Nanobody variants against a thiamine-biosynthesis sulfur transfer protein

The target is a sulfur transfer protein involved in thiamine biosynthesis, from Verrucomicrobiota; the sequence may be one domain of it.

Target: MPDECRIHVNGKEATVPAGTSVSDLLVSLGYPAKIVLVELNKEVLPRREWSVRRLQPEDRVEVLRVVAGG

Starting nanobody: QVQLQESGGGLVQAGGSLKLSCTASGLTLSDYNMGWFRQIARKKREFVASISSRIGIKNYLDSVKGRFIISRDDAKNTLYLQMNSLKPEDTAVYYCAAGNIAYDPDDPSRYAYWGQGTQVTVSS

Every structure and every result here is computed, not measured. Residues are numbered sequentially along each chain, not by an antibody scheme.

The first variant carries Ile55Leu in CDR2 and Tyr103Phe in CDR3. It scores below the starting design, which stays the running best. In that design the binder's Ile55 rests against the target's Asp24 and Ser28, while Tyr103 pairs backbone to backbone with Leu29, covers Leu29, Gly30 and Tyr31, and hydrogen-bonds Arg65. The prediction does not place either new side chain reliably. Phe has no hydroxyl, so it cannot keep the side-chain bond to Arg65, which may be part of the cost.

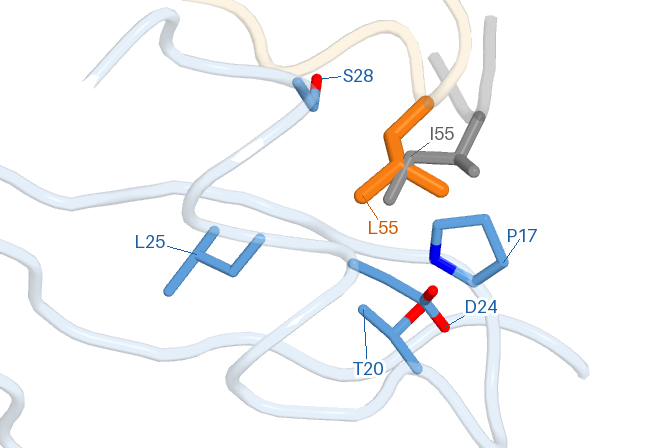
Ile55Leu, with the old side chain in gray, the new one in orange and the target's residues, including Asp24 and Ser28, in blue. The close-ups each come from a single predicted structure, whose polar contacts are dashed; the description keeps to bonds found in a majority of the models.

Ala102Phe and Tyr103Pro change two neighbors in CDR3. The variant scores below the running best, so neither edit is kept. Ala102 is a small residue that pairs with the target's Leu29 through its backbone and touches its side chain; Tyr103 makes the contacts described above. No dependable position emerges for Phe102 or Pro103. Proline's nonpolar side chain cannot replace tyrosine's hydrogen bond to Arg65, a likely loss, though the pair cannot be separated.

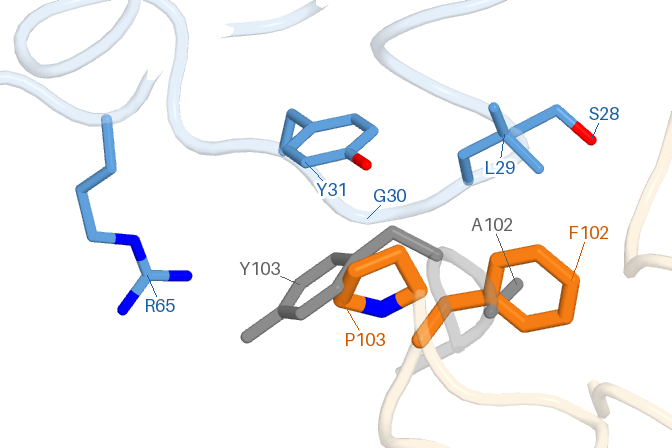
Ala102Phe and Tyr103Pro beside the target's Leu29, Tyr31 and Arg65.

Ala102Gly is a single edit, and it too scores below the running best, which is unchanged. It removes only a methyl group from the residue lying on the target's Leu29. The new contacts are uncertain, but glycine has no side chain to offer Leu29 and makes the loop more flexible, either of which could explain the drop.

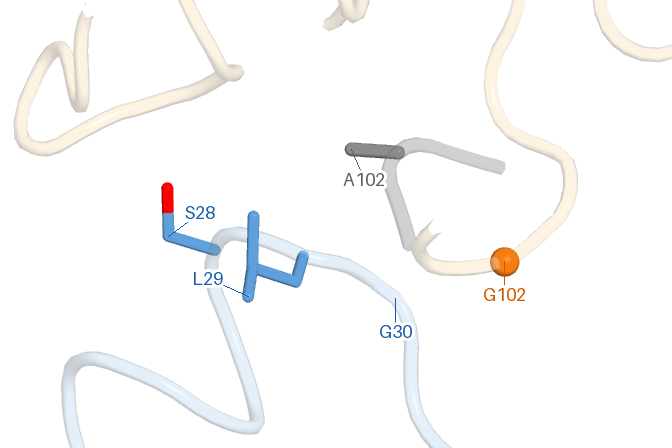
Ala102Gly laid onto the earlier design's pose, near the target's Ser28, Leu29 and Gly30.

With Ser52Asn and Ile55Met, both in CDR2, the result is again below the running best, and the design does not move. Ser52 hydrogen-bonds the target's Ser28 and sits close against it; Ile55 touches Asp24 and Ser28. Neither replacement is modelled with confidence. Both are longer than the residues they replace and may fit this close contact less well, but which edit matters more is unknown.

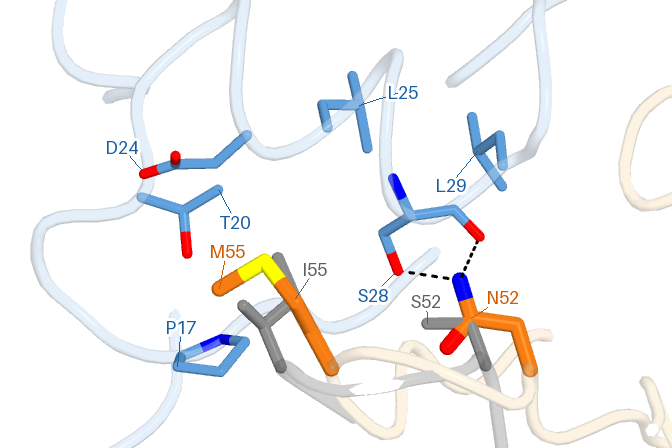
Ser52Asn and Ile55Met near the target's Asp24, Leu25 and Ser28.

Another CDR2 variant combines Ser52Tyr with Gly56Glu. It scores below the running best and is dropped. Ser52 has its bond to the target's Ser28, whereas Gly56 only grazes Thr15, Pro17 and Ser28. The placement of both new side chains is unclear. A large ring and a charged chain replace two very small residues, so crowding is a reasonable suspicion.

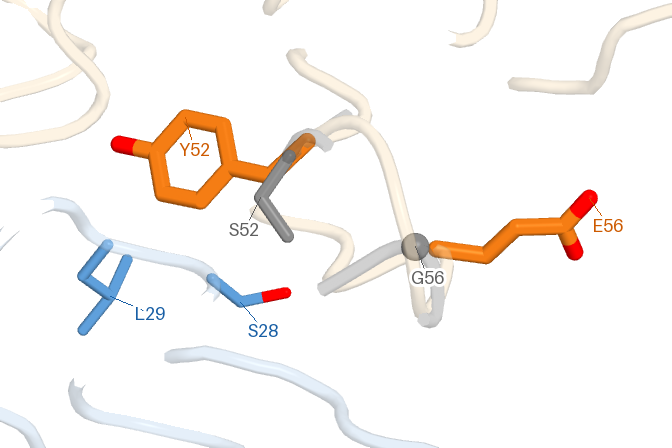
Ser52Tyr and Gly56Glu near the target's Ser28 and Leu29.

Lys58Tyr in CDR2 is paired with Tyr103Leu in CDR3. This variant falls below the running best, which stands. Lys58 forms a salt bridge with the target's Glu4 and a backbone pair with Thr15; Tyr103 reaches Arg65. The new contacts cannot be read with confidence, but Tyr58 has no positive charge for Glu4 and Leu103 no polar group for Arg65. Either loss could contribute.

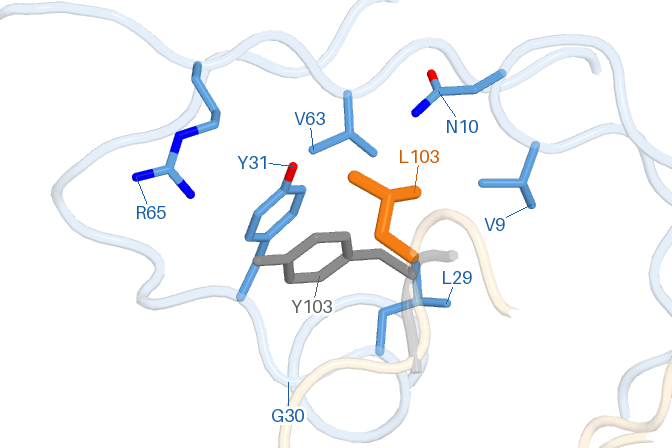
Tyr103Leu among the target's Leu29, Tyr31 and Arg65.

Tyr103Glu, made alone, scores below the running best as well, and Tyr103 remains. A negative charge near the target's Arg65 might look like a good match for the tyrosine's hydrogen bond there. The model gives Glu103 no trustworthy position, so whether the two charges meet is unknown; opposite charge by itself does not seem to be enough here.

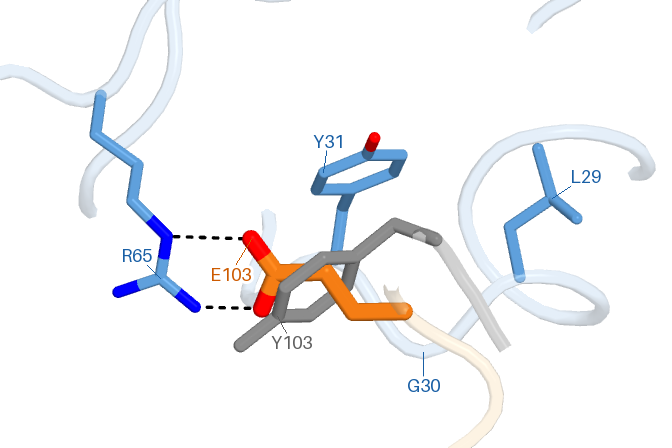
Tyr103Glu near the target's Leu29, Tyr31 and Arg65.

Lys58Ser and Ala102Asp come together in the next variant, which also scores below the running best and is set aside. Lys58 pairs with the target's Glu4, and Ala102 lies on Leu29. Neither replacement settles into a clear position. Serine cannot form the salt bridge, and aspartate puts a charge where a small nonpolar residue met a leucine; both changes plausibly hurt, in unknown proportion.

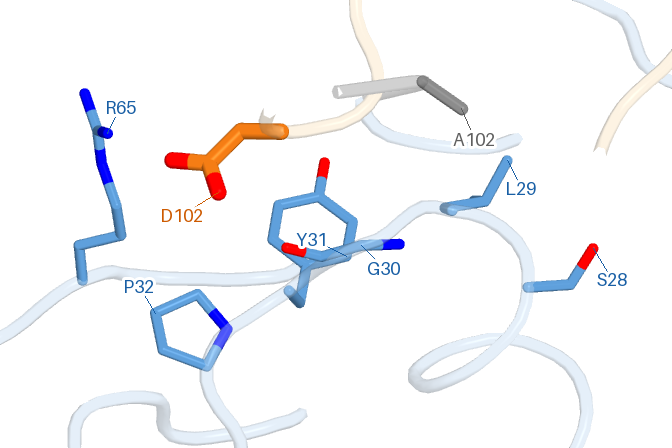
Ala102Asp laid onto the earlier design's pose, near the target's Leu29, Gly30 and Arg65.

Ile101Asn and Tyr103Gln, both in CDR3, give a variant that scores above the running best and replaces it. Ile101 had only a light touch on the target's Leu29, and Asn101 has no steady contact. Gln103 gives up the bond to Arg65 and the backbone pair with Leu29, but its side chain now hydrogen-bonds the backbone of Leu29 and Gly30 and still covers Tyr31. Ala102 loses its backbone pair with Leu29. The amide's new bonds may account for the gain, though the share due to Ile101Asn is not isolated.

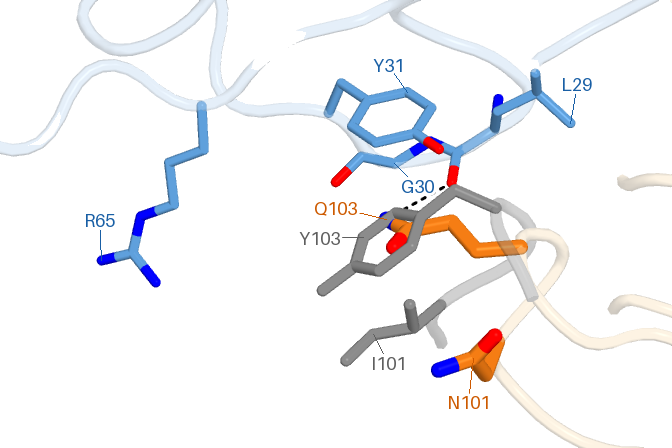
Ile101Asn and Tyr103Gln near the target's Leu29, Gly30, Tyr31 and Arg65.

Gln103Asn tests the new residue directly, and it scores far below the running best, so Gln103 stays. Asparagine carries the same amide on a chain one carbon shorter. Its contacts are not resolved, but the shorter reach probably fails to hold the bonds to the backbone of the target's Leu29 and Gly30.

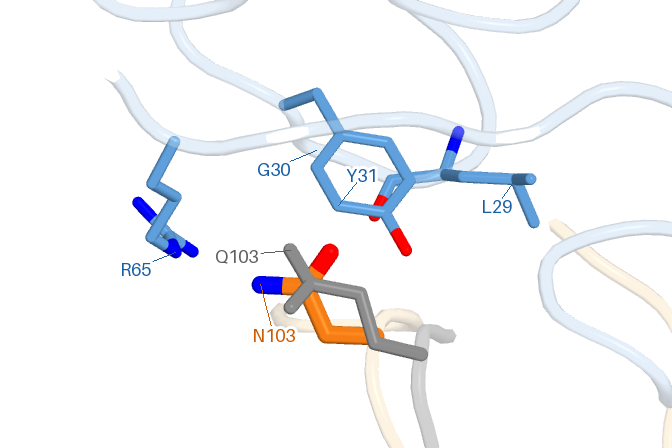
Gln103Asn near the target's Leu29, Gly30, Tyr31 and Arg65.

Ile57Leu in CDR2 and Asp104Gly in CDR3 together score far below the running best, and neither is carried forward. Ile57 fills a nonpolar patch made by the target's Val16, Leu25 and Leu29, with Ser28 at its side; Asp104 lies only loosely near Lys12. The new positions are uncertain. Leucine is just as nonpolar as isoleucine, so its different branching may matter, but the loss of a negative charge near Lys12 could also contribute.

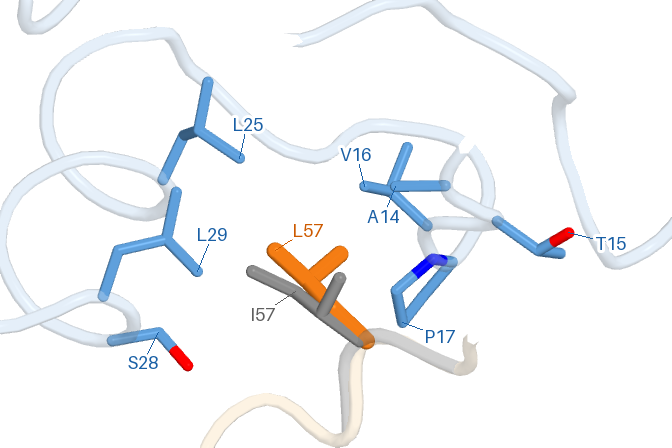
Ile57Leu laid onto the earlier design's pose, near the target's Val16, Leu25 and Leu29.

Ala102Ser joins Asp106Asn, both in CDR3. The outcome is far below the running best, which is kept. Ala102 rests on the target's Leu29, and Asp106 forms a salt bridge with Lys12. Neither new contact is clear, but asparagine is neutral and cannot keep that salt bridge, a likely part of the loss.

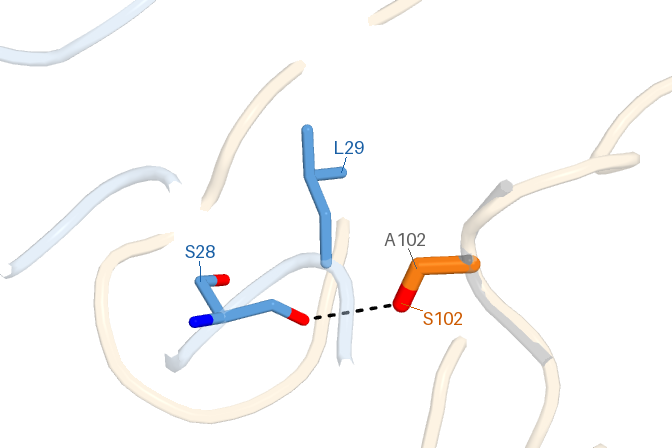
Ala102Ser near the target's Ser28 and Leu29.

Ser52Gly and Ile57Leu, both in CDR2, score below the running best, so the design is unchanged. Here the contacts are visible. Gly52 loses the hydrogen bond to the target's Ser28 and keeps only a faint touch. Leu57 still meets Val16 and Leu25 and adds Ala14, but no longer covers Ser28 or Leu29. That poorer coverage may explain the drop, although the lost Ser52 bond is an alternative.

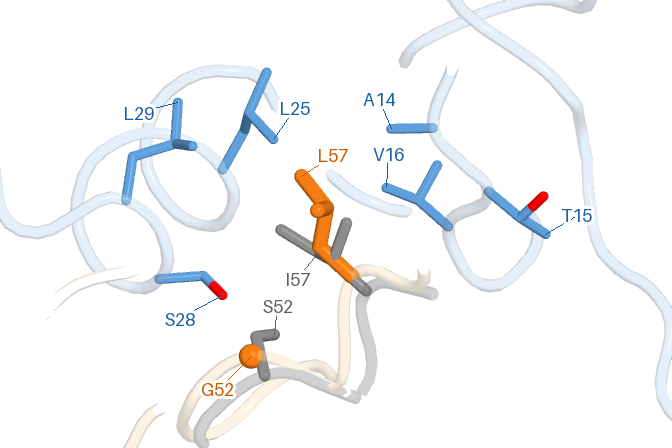
Ser52Gly and Ile57Leu near the target's Val16, Leu25, Ser28 and Leu29.

Asn59Gln, a single edit in CDR2, scores above the running best and becomes part of it. Asn59's side chain had bonded the backbone of the target's Glu13; Gln59 gives that up and lies against Ala14. Elsewhere, Gln103 gains a hydrogen bond to Arg65 and loses the one to the backbone of Leu29. With bonds both won and lost, the contacts do not clearly explain the gain.

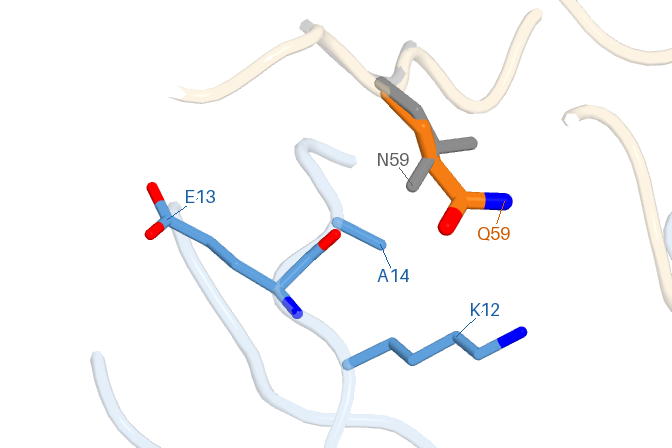
Asn59Gln near the target's Lys12, Glu13 and Ala14.

Ile55Tyr, also made alone, scores far below the running best, and Ile55 is retained. The isoleucine sits against the target's Asp24 and Ser28. Tyr55 cannot be placed reliably, but its ring is much larger than the isoleucine side chain and may simply not fit the same space.

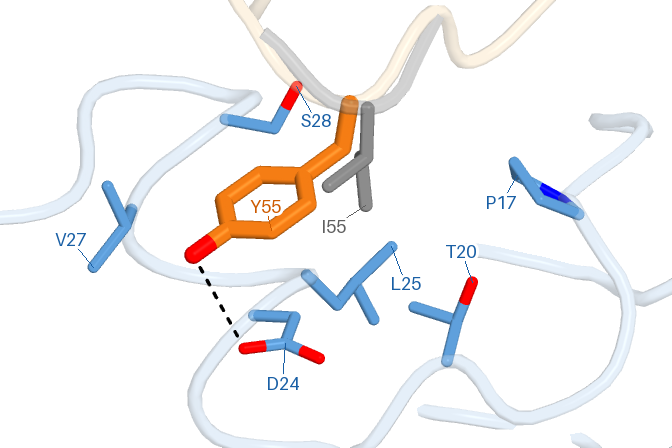
Ile55Tyr near the target's Pro17, Asp24 and Ser28.

Gln103Asp and Asp106Ser change two CDR3 residues, and the variant scores far below the running best, which holds. Asp103 gains a salt bridge with the target's Arg65 and still covers Tyr31, but loses the side-chain bond to the backbone of Gly30. Position 106 lies only lightly near Lys12 before and after. The new charge pair evidently does not make up for what is lost, perhaps the Gly30 bond, though Asp106Ser also removes a negative charge near a lysine.

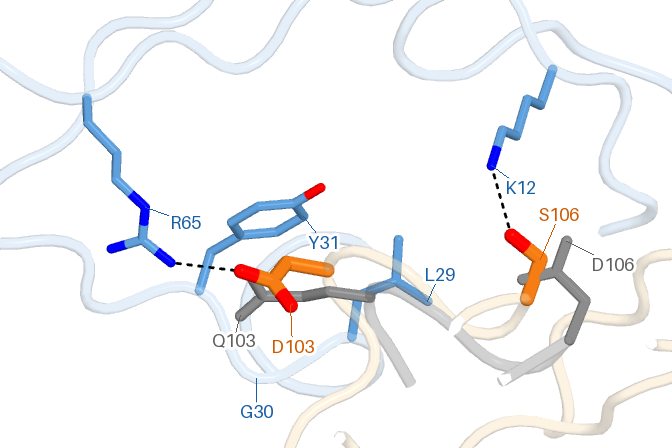
Gln103Asp and Asp106Ser near the target's Lys12, Gly30, Tyr31 and Arg65.

Ser52Gly returns, this time with Ile57Val. The variant scores far above the running best and takes its place. Gly52 again loses the bond to the target's Ser28. Val57 keeps Val16, Leu25 and Leu29, covers Ser28 too, and adds a backbone hydrogen bond to it. Nearby, Ser53 gains a side-chain bond to the backbone of Val27 and a backbone pair with Ser28, and Arg54 now lies on Val27. A smaller pair of side chains may let CDR2 sit closer, but the two edits are not separated.

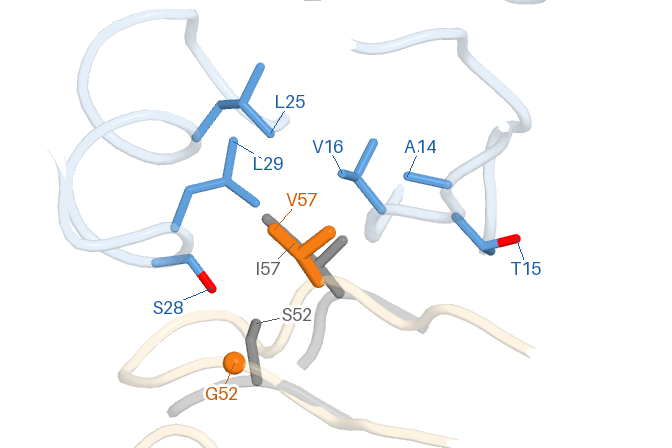
Ser52Gly and Ile57Val near the target's Val16, Leu25, Ser28 and Leu29.

The overall best design is this last variant, with Ser52Gly, Ile57Val, Asn59Gln, Ile101Asn and Tyr103Gln relative to the start. It scores far above the starting design, and its predicted interface is confident.

Best design: QVQLQESGGGLVQAGGSLKLSCTASGLTLSDYNMGWFRQIARKKREFVASIGSRIGVKQYLDSVKGRFIISRDDAKNTLYLQMNSLKPEDTAVYYCAAGNNAQDPDDPSRYAYWGQGTQVTVSS

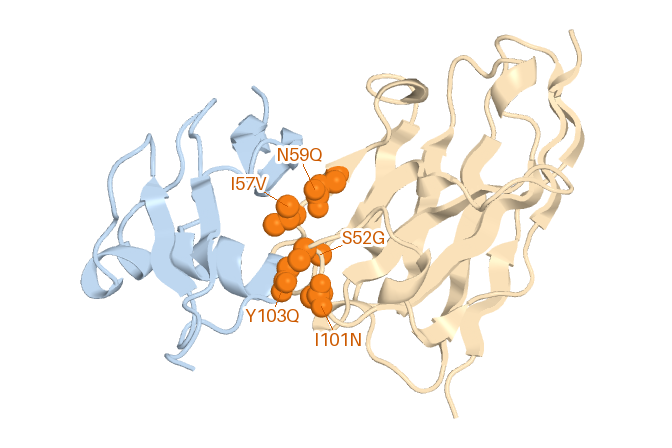
The whole final complex, with the target in pale blue, the binder in pale orange and the side chains that differ from the start as orange spheres.

What this target wants, as far as the predictions favor anything, is a close-fitting CDR2 and a CDR3 that uses its backbone and one well-sized amide. Position 57 faces the nonpolar patch of Val16, Leu25 and Leu29 and favors a side chain branched next to the backbone: isoleucine serves, valine appears in the best design, and leucine is in two losing variants, though always with a partner edit. Position 55 favors isoleucine; tyrosine fails alone, and leucine and methionine fail in company. Position 52 seems to want something small. Glycine is in the best design but also in a losing one, so its value may depend on position 57. At position 59, glutamine against Ala14 is preferred to asparagine, on the evidence of a single clean edit.

In CDR3, position 102 should stay alanine against Leu29: glycine fails alone, and larger, charged or hydroxyl-bearing replacements fail alongside other edits. Position 103 favors glutamine, long enough to reach the backbone of Gly30 while covering Tyr31. Asparagine is too short a substitute, and acids do poorly despite nearby Arg65. Lys58, opposite Glu4, and Asp106, near Lys12, are best left charged as they are, though their replacements were only tried with other edits. The things to avoid are bulk at 52 and 55, a shortened or acidic side chain at 103, and any trust that a new salt bridge will pay for lost contacts.